# Side-chain swaps in a minibinder directed at a Bacteroidota transferase

The target was a transferase from Bacteroidota, and the site was a set of its β-strands and their connecting loops, offering both hydrophobic side chains and accessible backbone. The binder was a 77-residue miniprotein.

Target sequence: MKIGYGEIGIFDKQKSRSIWQVSGNVVFKGACNIGHGSKISVGDDGTLIFGDNFTITAETSLICYRKIEFGANCVLSWEILMMDTDLHTIKNSQGEVINYPKPIHVGDNVWIGCRSTILKGSTVSSGSIVAAGSLITKPLEGTKAIFGGSPVRILKENVRWQV

Starting binder sequence: MSLEERELTFREQFVLAGRIARELQRPLILSNKSDGPDRYTFEVEGVKATKVKPKGTRIIGREFVEYALLAYRRAQQ

The predicted pose of the binder on its target:
């Protein structure tokens, strides 16, 4: 069994390619540990904010064209996708863009389980846990709760977690 | 071995950036302006210092510390 900070023994680290493609802003508020195979893409107008004591274990993609913000003490597991944009524009019959990027906000002390997807306009409140494999597409109402299921809902309230 | 004085892995670059932000006790902002590929600006409290790096080089190394400290010193004036 392989055990290490920011490492999970199910990835071949030699072939776990990381990507840094940043044109906008990346803000560091304190300690930041982003594991192997992670991919960070920030567009010209994007701002990506890491709160203090931030961790991604491995293989997570952040695509930021507007704003993705993490509070303090957040832990992301692995194979997570977060994107605040659809990448391509969609126009209605009047020629109007209908799918602008929307910010993603993650509060303090949030744990996001592996293979979760968090899309534009989502909010994950402080103290929450996002269960593995969750799809978050809008603000989650509630704090200190476990969110999961399809569609996503509160699975348990009044929880706390620690690393 | 100092993380600031050798070629850094992807993970180590973030560790170094976070360590600097904690030492400054202020958010460290890294930006990459579109008019200058591989041009990076470090900012603390609105005071900026810009560094141009050759294409393909790591953005965080020993010079990163110097630029972050320069930005911090400017913010204190």
């Amino acid at each position: 069994m392989k055990i290490g900070y920011g490492e999970i023994g199910i990835f071949d680290k030699q072939k776990s390619r990381s990507i840094w493609q940043v044109s906008g802003n990346v803000v560091f508020k304190g300690a930041c540990n982003i594991g192997h195979g992670s991919k960070i893409s920030v567009g010209d107008d994007g701002t990506l904010i890491f709160g203090d004591n931030f961790t991604i274990t491995a293989e997570t993609s952040l695509i930021c064209y507007r704003k993705i913000e993490f509070g303090a003490n957040c832990v992301l597991s692995w194979e997570i996708l977060m994107m605040d944009t659809d990448l391509h524009t969609i126009k209605n019959s009047q020629g109007e863009v209908i799918n602008y990027p929307k910010p993603i906000h993650v509060g303090d002390n949030v744990w996001i389980g592996c293979r979760s997807t968090i899309l534009k306009g989502s909010t994950v409140s402080s103290g929450s846990i996002v269960a593995a494999g969750s799809l978050i597409t809008k603000p989650l109402e509630g704090t200190k709760a476990i969110f999961g299921g399809s569609p996503v809902r509160i699975l348990k309230e009044n929880v706390r977690w620690q690393v | 071995m100092s993380l600031e004085e050798r070629e850094l892995t992807f993970r180590e670059q973030f560790v170094l950036a976070g360590r600097i932000a904690r030492e400054l006790q202020r958010p460290l902002i890294l930006s990459n302006k579109s008019d200058g590929p591989d041009r990076y600006t470090f900012e603390v409290e609105g005071v900026k210092a810009t560094k141009v790096k050759p294409k393909g080089t790591r953005i965080i190394g020993r010079e990163f510390v110097e630029y972050a400290l320069l930005a911090y010193r400017r913010a204190q004036q």

In the starting model, the binder's first helix lay across target Trp20, Phe28 and Ile34, while its first strand made backbone hydrogen bonds with target Gly24, Val26 and Phe28. A script chose the swaps, all in the binder, and each variant was built on the best design so far, called the template. All structures and binding effects described here were predicted by computation, and none is an experimental result.

## Gly18Met + Arg22His

In the binder helix, Gly18 grazed target Phe28 and Gly30 through Cys32, while Arg22 rested on target Gly30 and Ala31 and formed a salt bridge with Asp52. The swaps were predicted to diminish binding sharply, and no reliable complex emerged. Methionine may have crowded the close approach that glycine allowed, and the shorter, mostly neutral histidine would be a poor partner for aspartate.

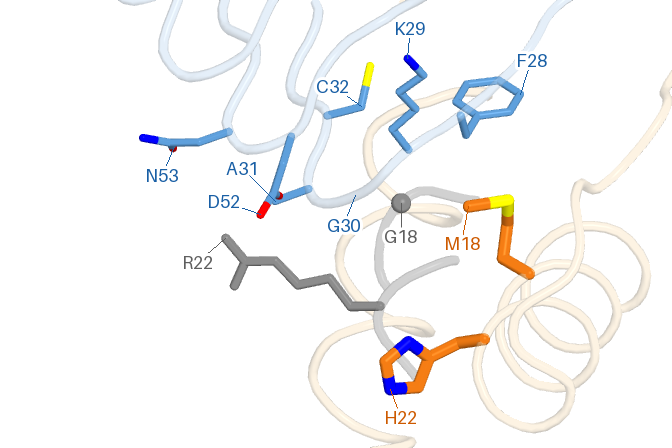
Gly18Met + Arg22His near target Phe28, Gly30, Cys32 and Asp52, with old side chains gray, new ones orange and target residues blue. Dashes in these pictures mark polar contacts in a single prediction; the discussion ignores those that don't recur across predictions.

## Arg26Ile + Asn32Tyr

Binder Arg26, in a loop, only brushed target Phe28, whereas Asn32, in the first strand, touched target Ser23 and paired with the backbone of Gly24. The predicted effect was strongly negative. The binder could not be placed with confidence, so no contacts explained the loss, although a bulky tyrosine might have disturbed the strand pairing.

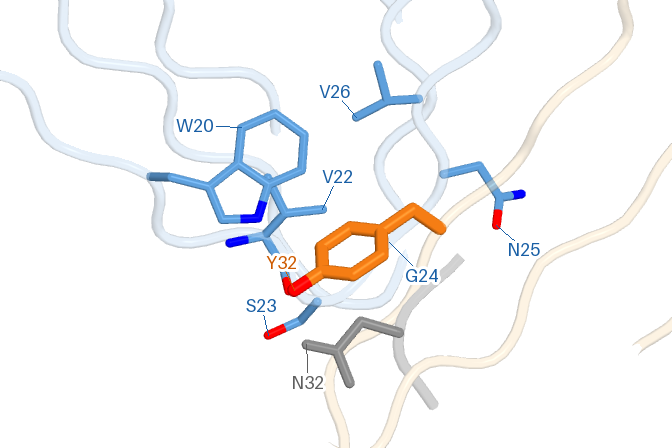
Asn32Tyr beside target Trp20, Ser23 and Gly24.

## Ala21Gln + Leu28Trp

Ala21 in the binder helix sat against target Phe28 and Lys29, and Leu28 in the binder strand shared a backbone hydrogen bond with the same phenylalanine. Binding was predicted to diminish greatly, with no dependable docking. Both replacements were larger and may have overfilled the space where helix, strand and target met.

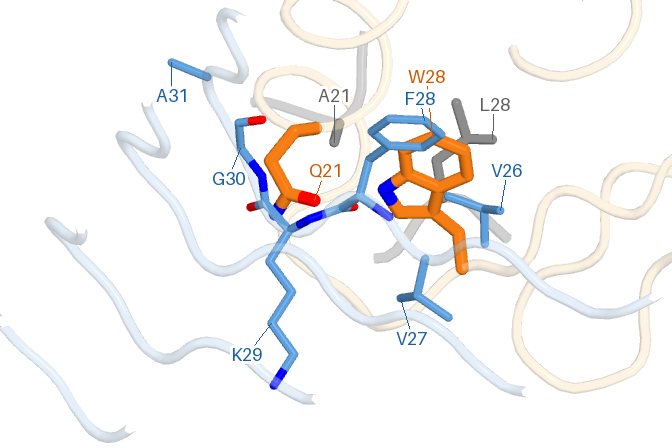
Ala21Gln + Leu28Trp around target Val27, Phe28 and Lys29.

## Gly18Ser + Asn32Gly

Binder Gly18 lay close to the target's Gly30–Ala31 loop, and binder Asn32 met target Ser23 and Gly24. The predicted effect was negative. The new serine hydrogen-bonded to the backbone of target Gly30 and Cys32, and the new glycine kept the bond to Gly24, but binder Val15 lost its backbone bond to target Cys32. Even serine may have nudged the helix aside, or glycine may have loosened the strand.

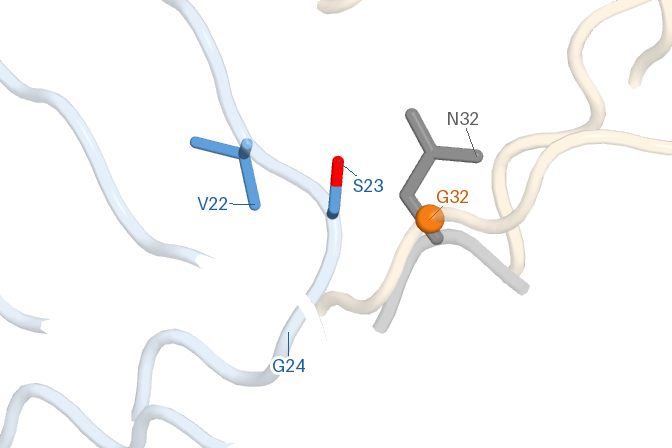
Asn32Gly alongside target Val22, Ser23 and Gly24.

## Gln13Ser + Ala21Ser

Of these two binder helix residues, Gln13 had no lasting target contact and Ala21 leaned on target Phe28 and Lys29. The pair was predicted to boost binding greatly, and this variant became the template.

Binder Ser21 stayed against target Phe28 and added a hydrogen bond to its backbone, while Ser13 found no steady partner. Along the helix, Arg11 gained a bond to the backbone of target Ile34, Phe14 reached target Val26, and Phe10 moved from target Ser18, Ile34 and Ser38 to Trp20. A small hydroxyl satisfying a backbone group in a tight space was a plausible cause, but neither swap was tested alone.

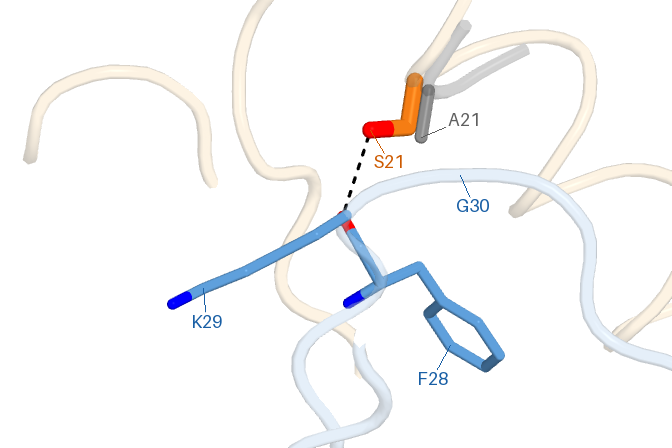
Ala21Ser next to target Phe28, Lys29 and Gly30.

## Pro27Glu + Asp38Glu

In this template, binder Pro27, in the loop before the first strand, made only glancing contact with target Val27 and Phe28. Binder Asp38, in the second strand, had no steady contact. The predicted effect was positive, and both swaps were carried into the template.

Binder Glu27 lay against target Val27 and Lys29 and formed a salt bridge with the lysine. Binder Ser21 and Lys33 also gained hydrogen bonds to the target backbone, at Gly30 and Ser23 respectively. Since Glu38 remained without a partner, the new charge pair seemed the likelier contributor, though it was not isolated.

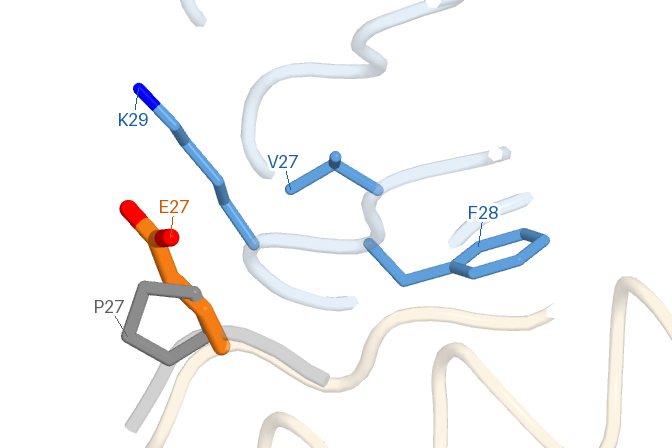
Pro27Glu with target Val27, Phe28 and Lys29.

## Leu28Met + Leu30Ile

Binder Leu28 and Leu30 paired through their backbones with target Phe28 and Val26 respectively, and Leu30 also touched Phe28. Predicted binding was essentially unchanged, and the template was kept. All these contacts persisted, probably because both replacements were similarly sized hydrophobic residues compatible with a strand.

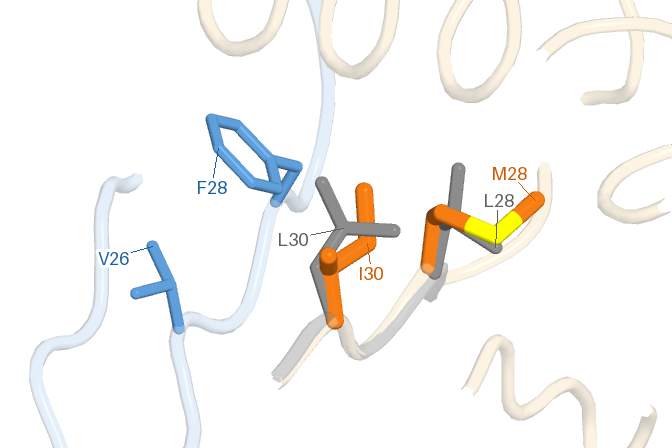
Leu28Met + Leu30Ile beside target Val26 and Phe28.

## Phe14Glu + Gly18Lys

Binder Phe14 nestled among target Trp20, Val26, Phe28, Ile34, Ile40 and Phe50, and one helical turn along, Gly18 skimmed the target loop. The swaps were predicted to diminish binding severely, leaving no credible bound arrangement. Burying a carboxylate among hydrophobic residues was probably costly, and lysine may not have fitted where glycine had.

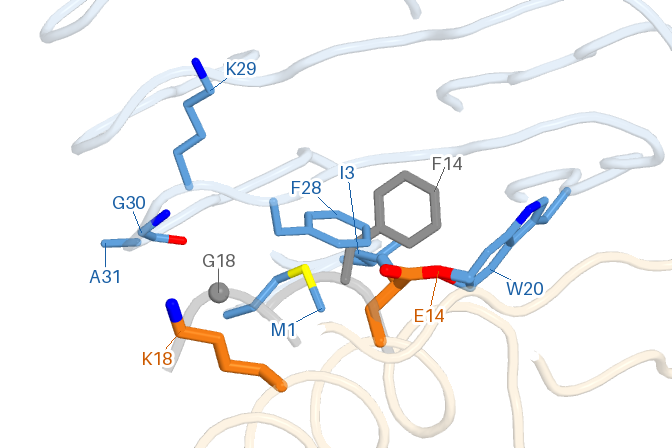
Phe14Glu + Gly18Lys near target Trp20, Phe28, Gly30 and Ala31.

## Ala17Pro + Leu28His

Both binder residues engaged target Phe28, Ala17 by packing and Leu28 through its backbone. The predicted effect was strongly negative, and the binder's position became uncertain. Proline lacks the amide hydrogen that helical bonding needs and may have distorted the helix, while histidine may have been too polar for the strand position.

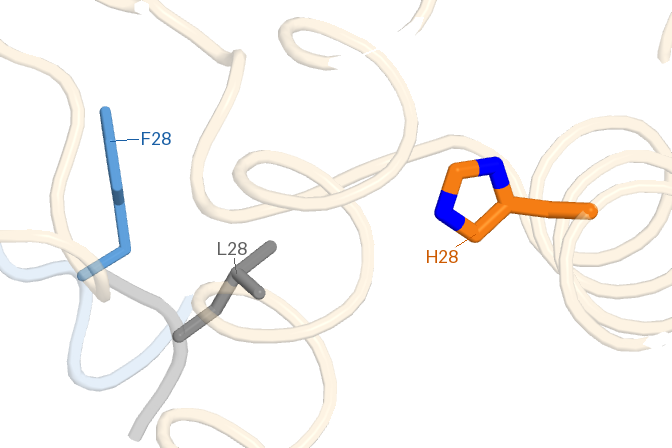
Leu28His next to target Phe28.

## Glu27Leu + Ile29Val

Binder Glu27 held the salt bridge to target Lys29, and binder Ile29 covered target Asn25 and Val27. This variant was predicted to diminish binding markedly and gave no trustworthy complex. Leucine could not pair with a charge and valine offered less packing surface, so either could have contributed.

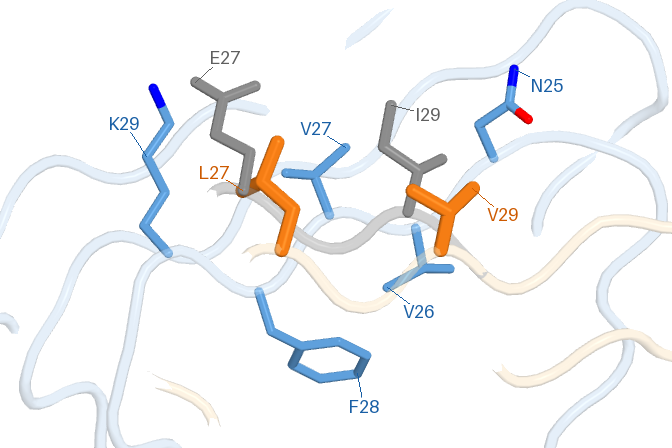
Glu27Leu + Ile29Val along target Asn25, Val27 and Lys29.

## Ser13Asn + Leu30Val

In the template, binder Ser13 had come to touch target Trp20, while Leu30 met target Val26 and Phe28. The predicted effect was about neutral, so the swaps were not adopted. Both new residues kept those contacts, and binder Val30 and Asn32 gained contacts with target Trp20. Valine apparently preserved enough hydrophobic packing, though the added contacts brought no clear benefit.

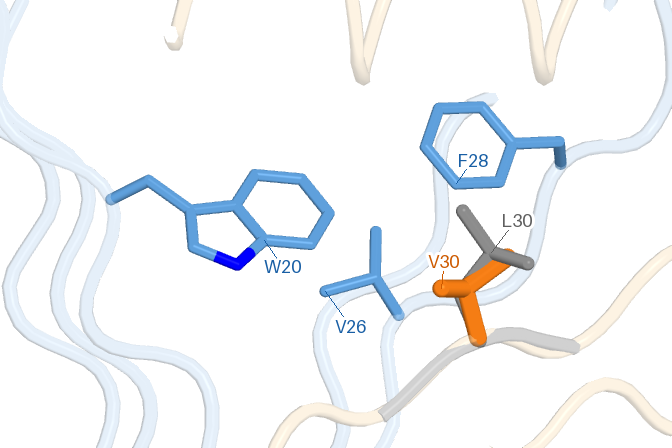
Leu30Val among target Trp20, Val26 and Phe28.

## Arg11Leu + Leu30Ala

Binder Arg11 hydrogen-bonded to the backbone of target Ile34 and lay against Gly35, while binder Leu30 contacted target Val26 and Phe28. Binding was predicted to diminish steeply, and no convincing placement was found. Leucine's side chain could not donate the hydrogen bond, and alanine was perhaps too short to reach target Phe28.

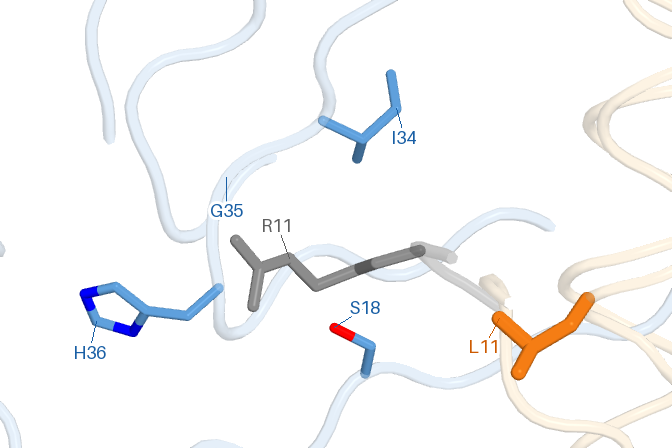
Arg11Leu near target Ile34, Gly35 and His36.

## Arg11Leu + Glu27Val

These binder residues supplied separate polar links, Arg11 to the backbone of target Ile34 and Glu27 to target Lys29. The predicted effect was strongly negative, with no well-defined complex. Losing both links was a likely reason, but their shares could not be separated.

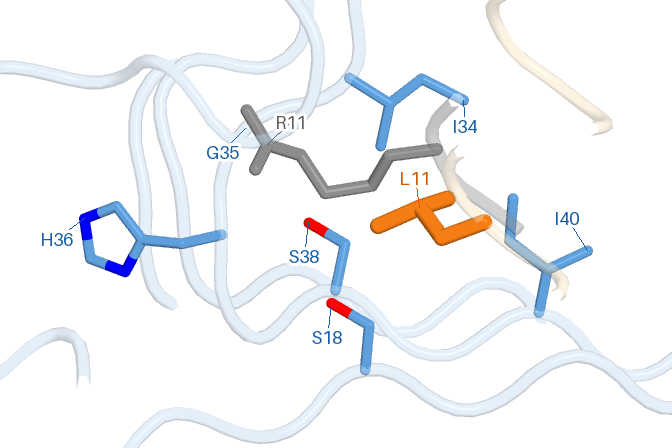
Arg11Leu with target Ser18, Ile34, Gly35 and Ser38.

## Phe10Ala + Leu30Asp

Binder Phe10 rested on target Ile19 and Trp20, and binder Leu30 on target Phe28. The swaps were predicted to diminish binding greatly, and the bound geometry was unreliable. Alanine presumably gave up the aromatic packing, while aspartate brought a charge to a hydrophobic surface that had accepted leucine, isoleucine and valine.

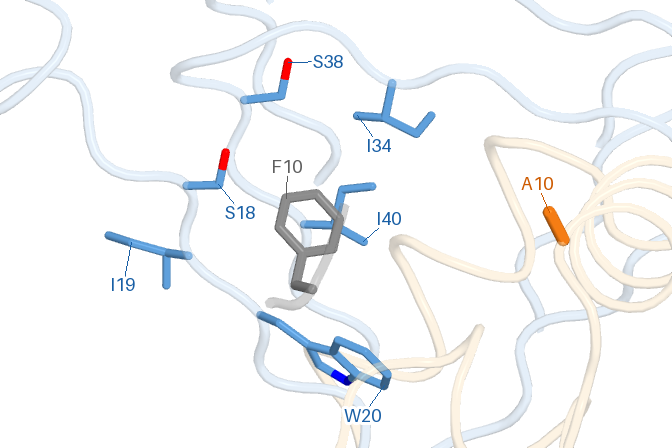
Phe10Ala beside target Ser18, Ile19 and Trp20.

## Arg11Trp + Arg22Glu

In the binder helix, Arg11 bonded to the backbone of target Ile34, and Arg22 paired with target Asp52. The predicted effect was negative. Binder Trp11 settled on target Gly37 and Ser38, and Glu22 on target Gly30. This packing apparently did not make up for the lost polar links, and glutamate may also have been repelled by target Asp52.

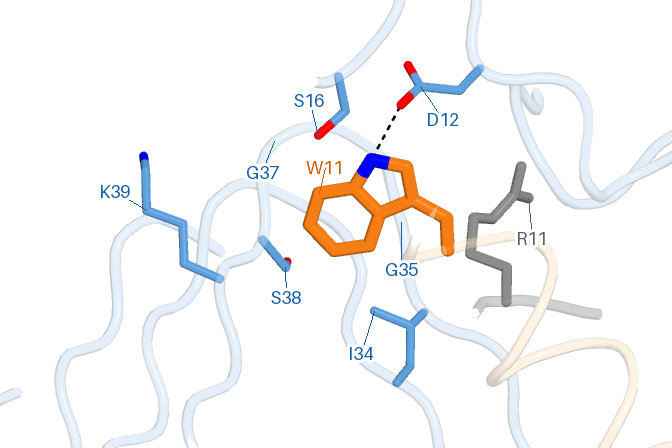
Arg11Trp near target Ile34, Gly35, Gly37 and Ser38.

## Ser13Trp + Ala17Val

Binder Ser13 and Ala17 faced target Trp20 and Phe28 respectively. Enlarging them was predicted to diminish binding sharply. Each kept its partner, but binder Arg11 lost target Ile34 and Gly35, and binder Phe14 exchanged target Val26 for Cys32. The added bulk may have shifted the helix, disturbing contacts beyond the swapped positions.

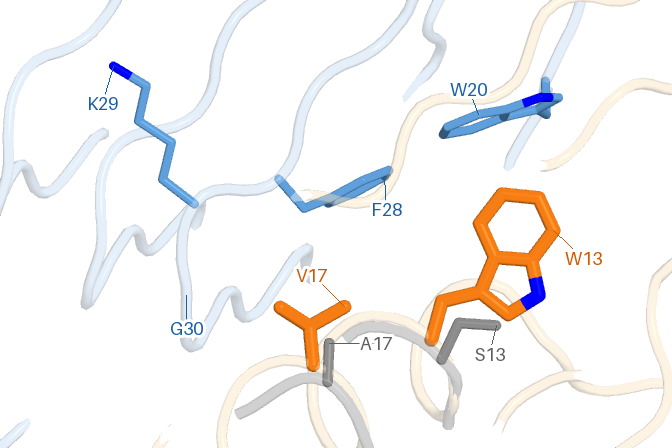
Ser13Trp + Ala17Val beside target Trp20 and Phe28.

## The resulting design and the target's preferences

The best design carried Gln13Ser + Ala21Ser + Pro27Glu + Asp38Glu. Together these swaps were predicted to boost binding greatly over the start, and the interface was modelled with confidence.

Final binder sequence: MSLEERELTFRESFVLAGRISRELQRELILSNKSDGPERYTFEVEGVKATKVKPKGTRIIGREFVEYALLAYRRAQQ

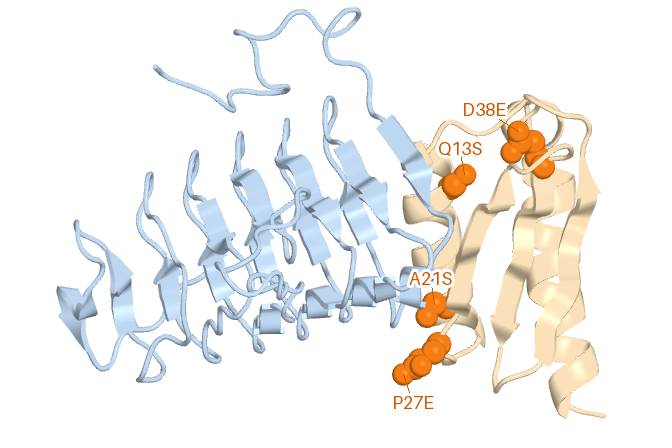
The whole final complex, with the target pale blue, the binder pale orange and side chains that differ from the start as orange spheres.

Because swaps came in pairs, preferences at single positions remained inferences. The predictions favored a binder helix with aromatic residues at positions 10 and 14, the first on target Ile19 and Trp20 and the second in the hydrophobic patch around target Phe28. They favored small residues where the helix ran close to the target: alanine at 17, glycine at 18 and a backbone-bonding serine at 21, with serine or asparagine at 13.

Beside the helix, they favored a binder strand paired with the target backbone, carrying leucine or methionine at 28, isoleucine at 29, and leucine, isoleucine or valine at 30. Around this core, the preferred polar links joined binder Arg11 to the backbone of target Ile34, binder Arg22 to target Asp52, and binder Glu27 to target Lys29. The predictions argued against removing those links, adding bulk or proline to the close-fitting helix face, trimming hydrophobic contacts to alanine, or placing a charge in the hydrophobic patch.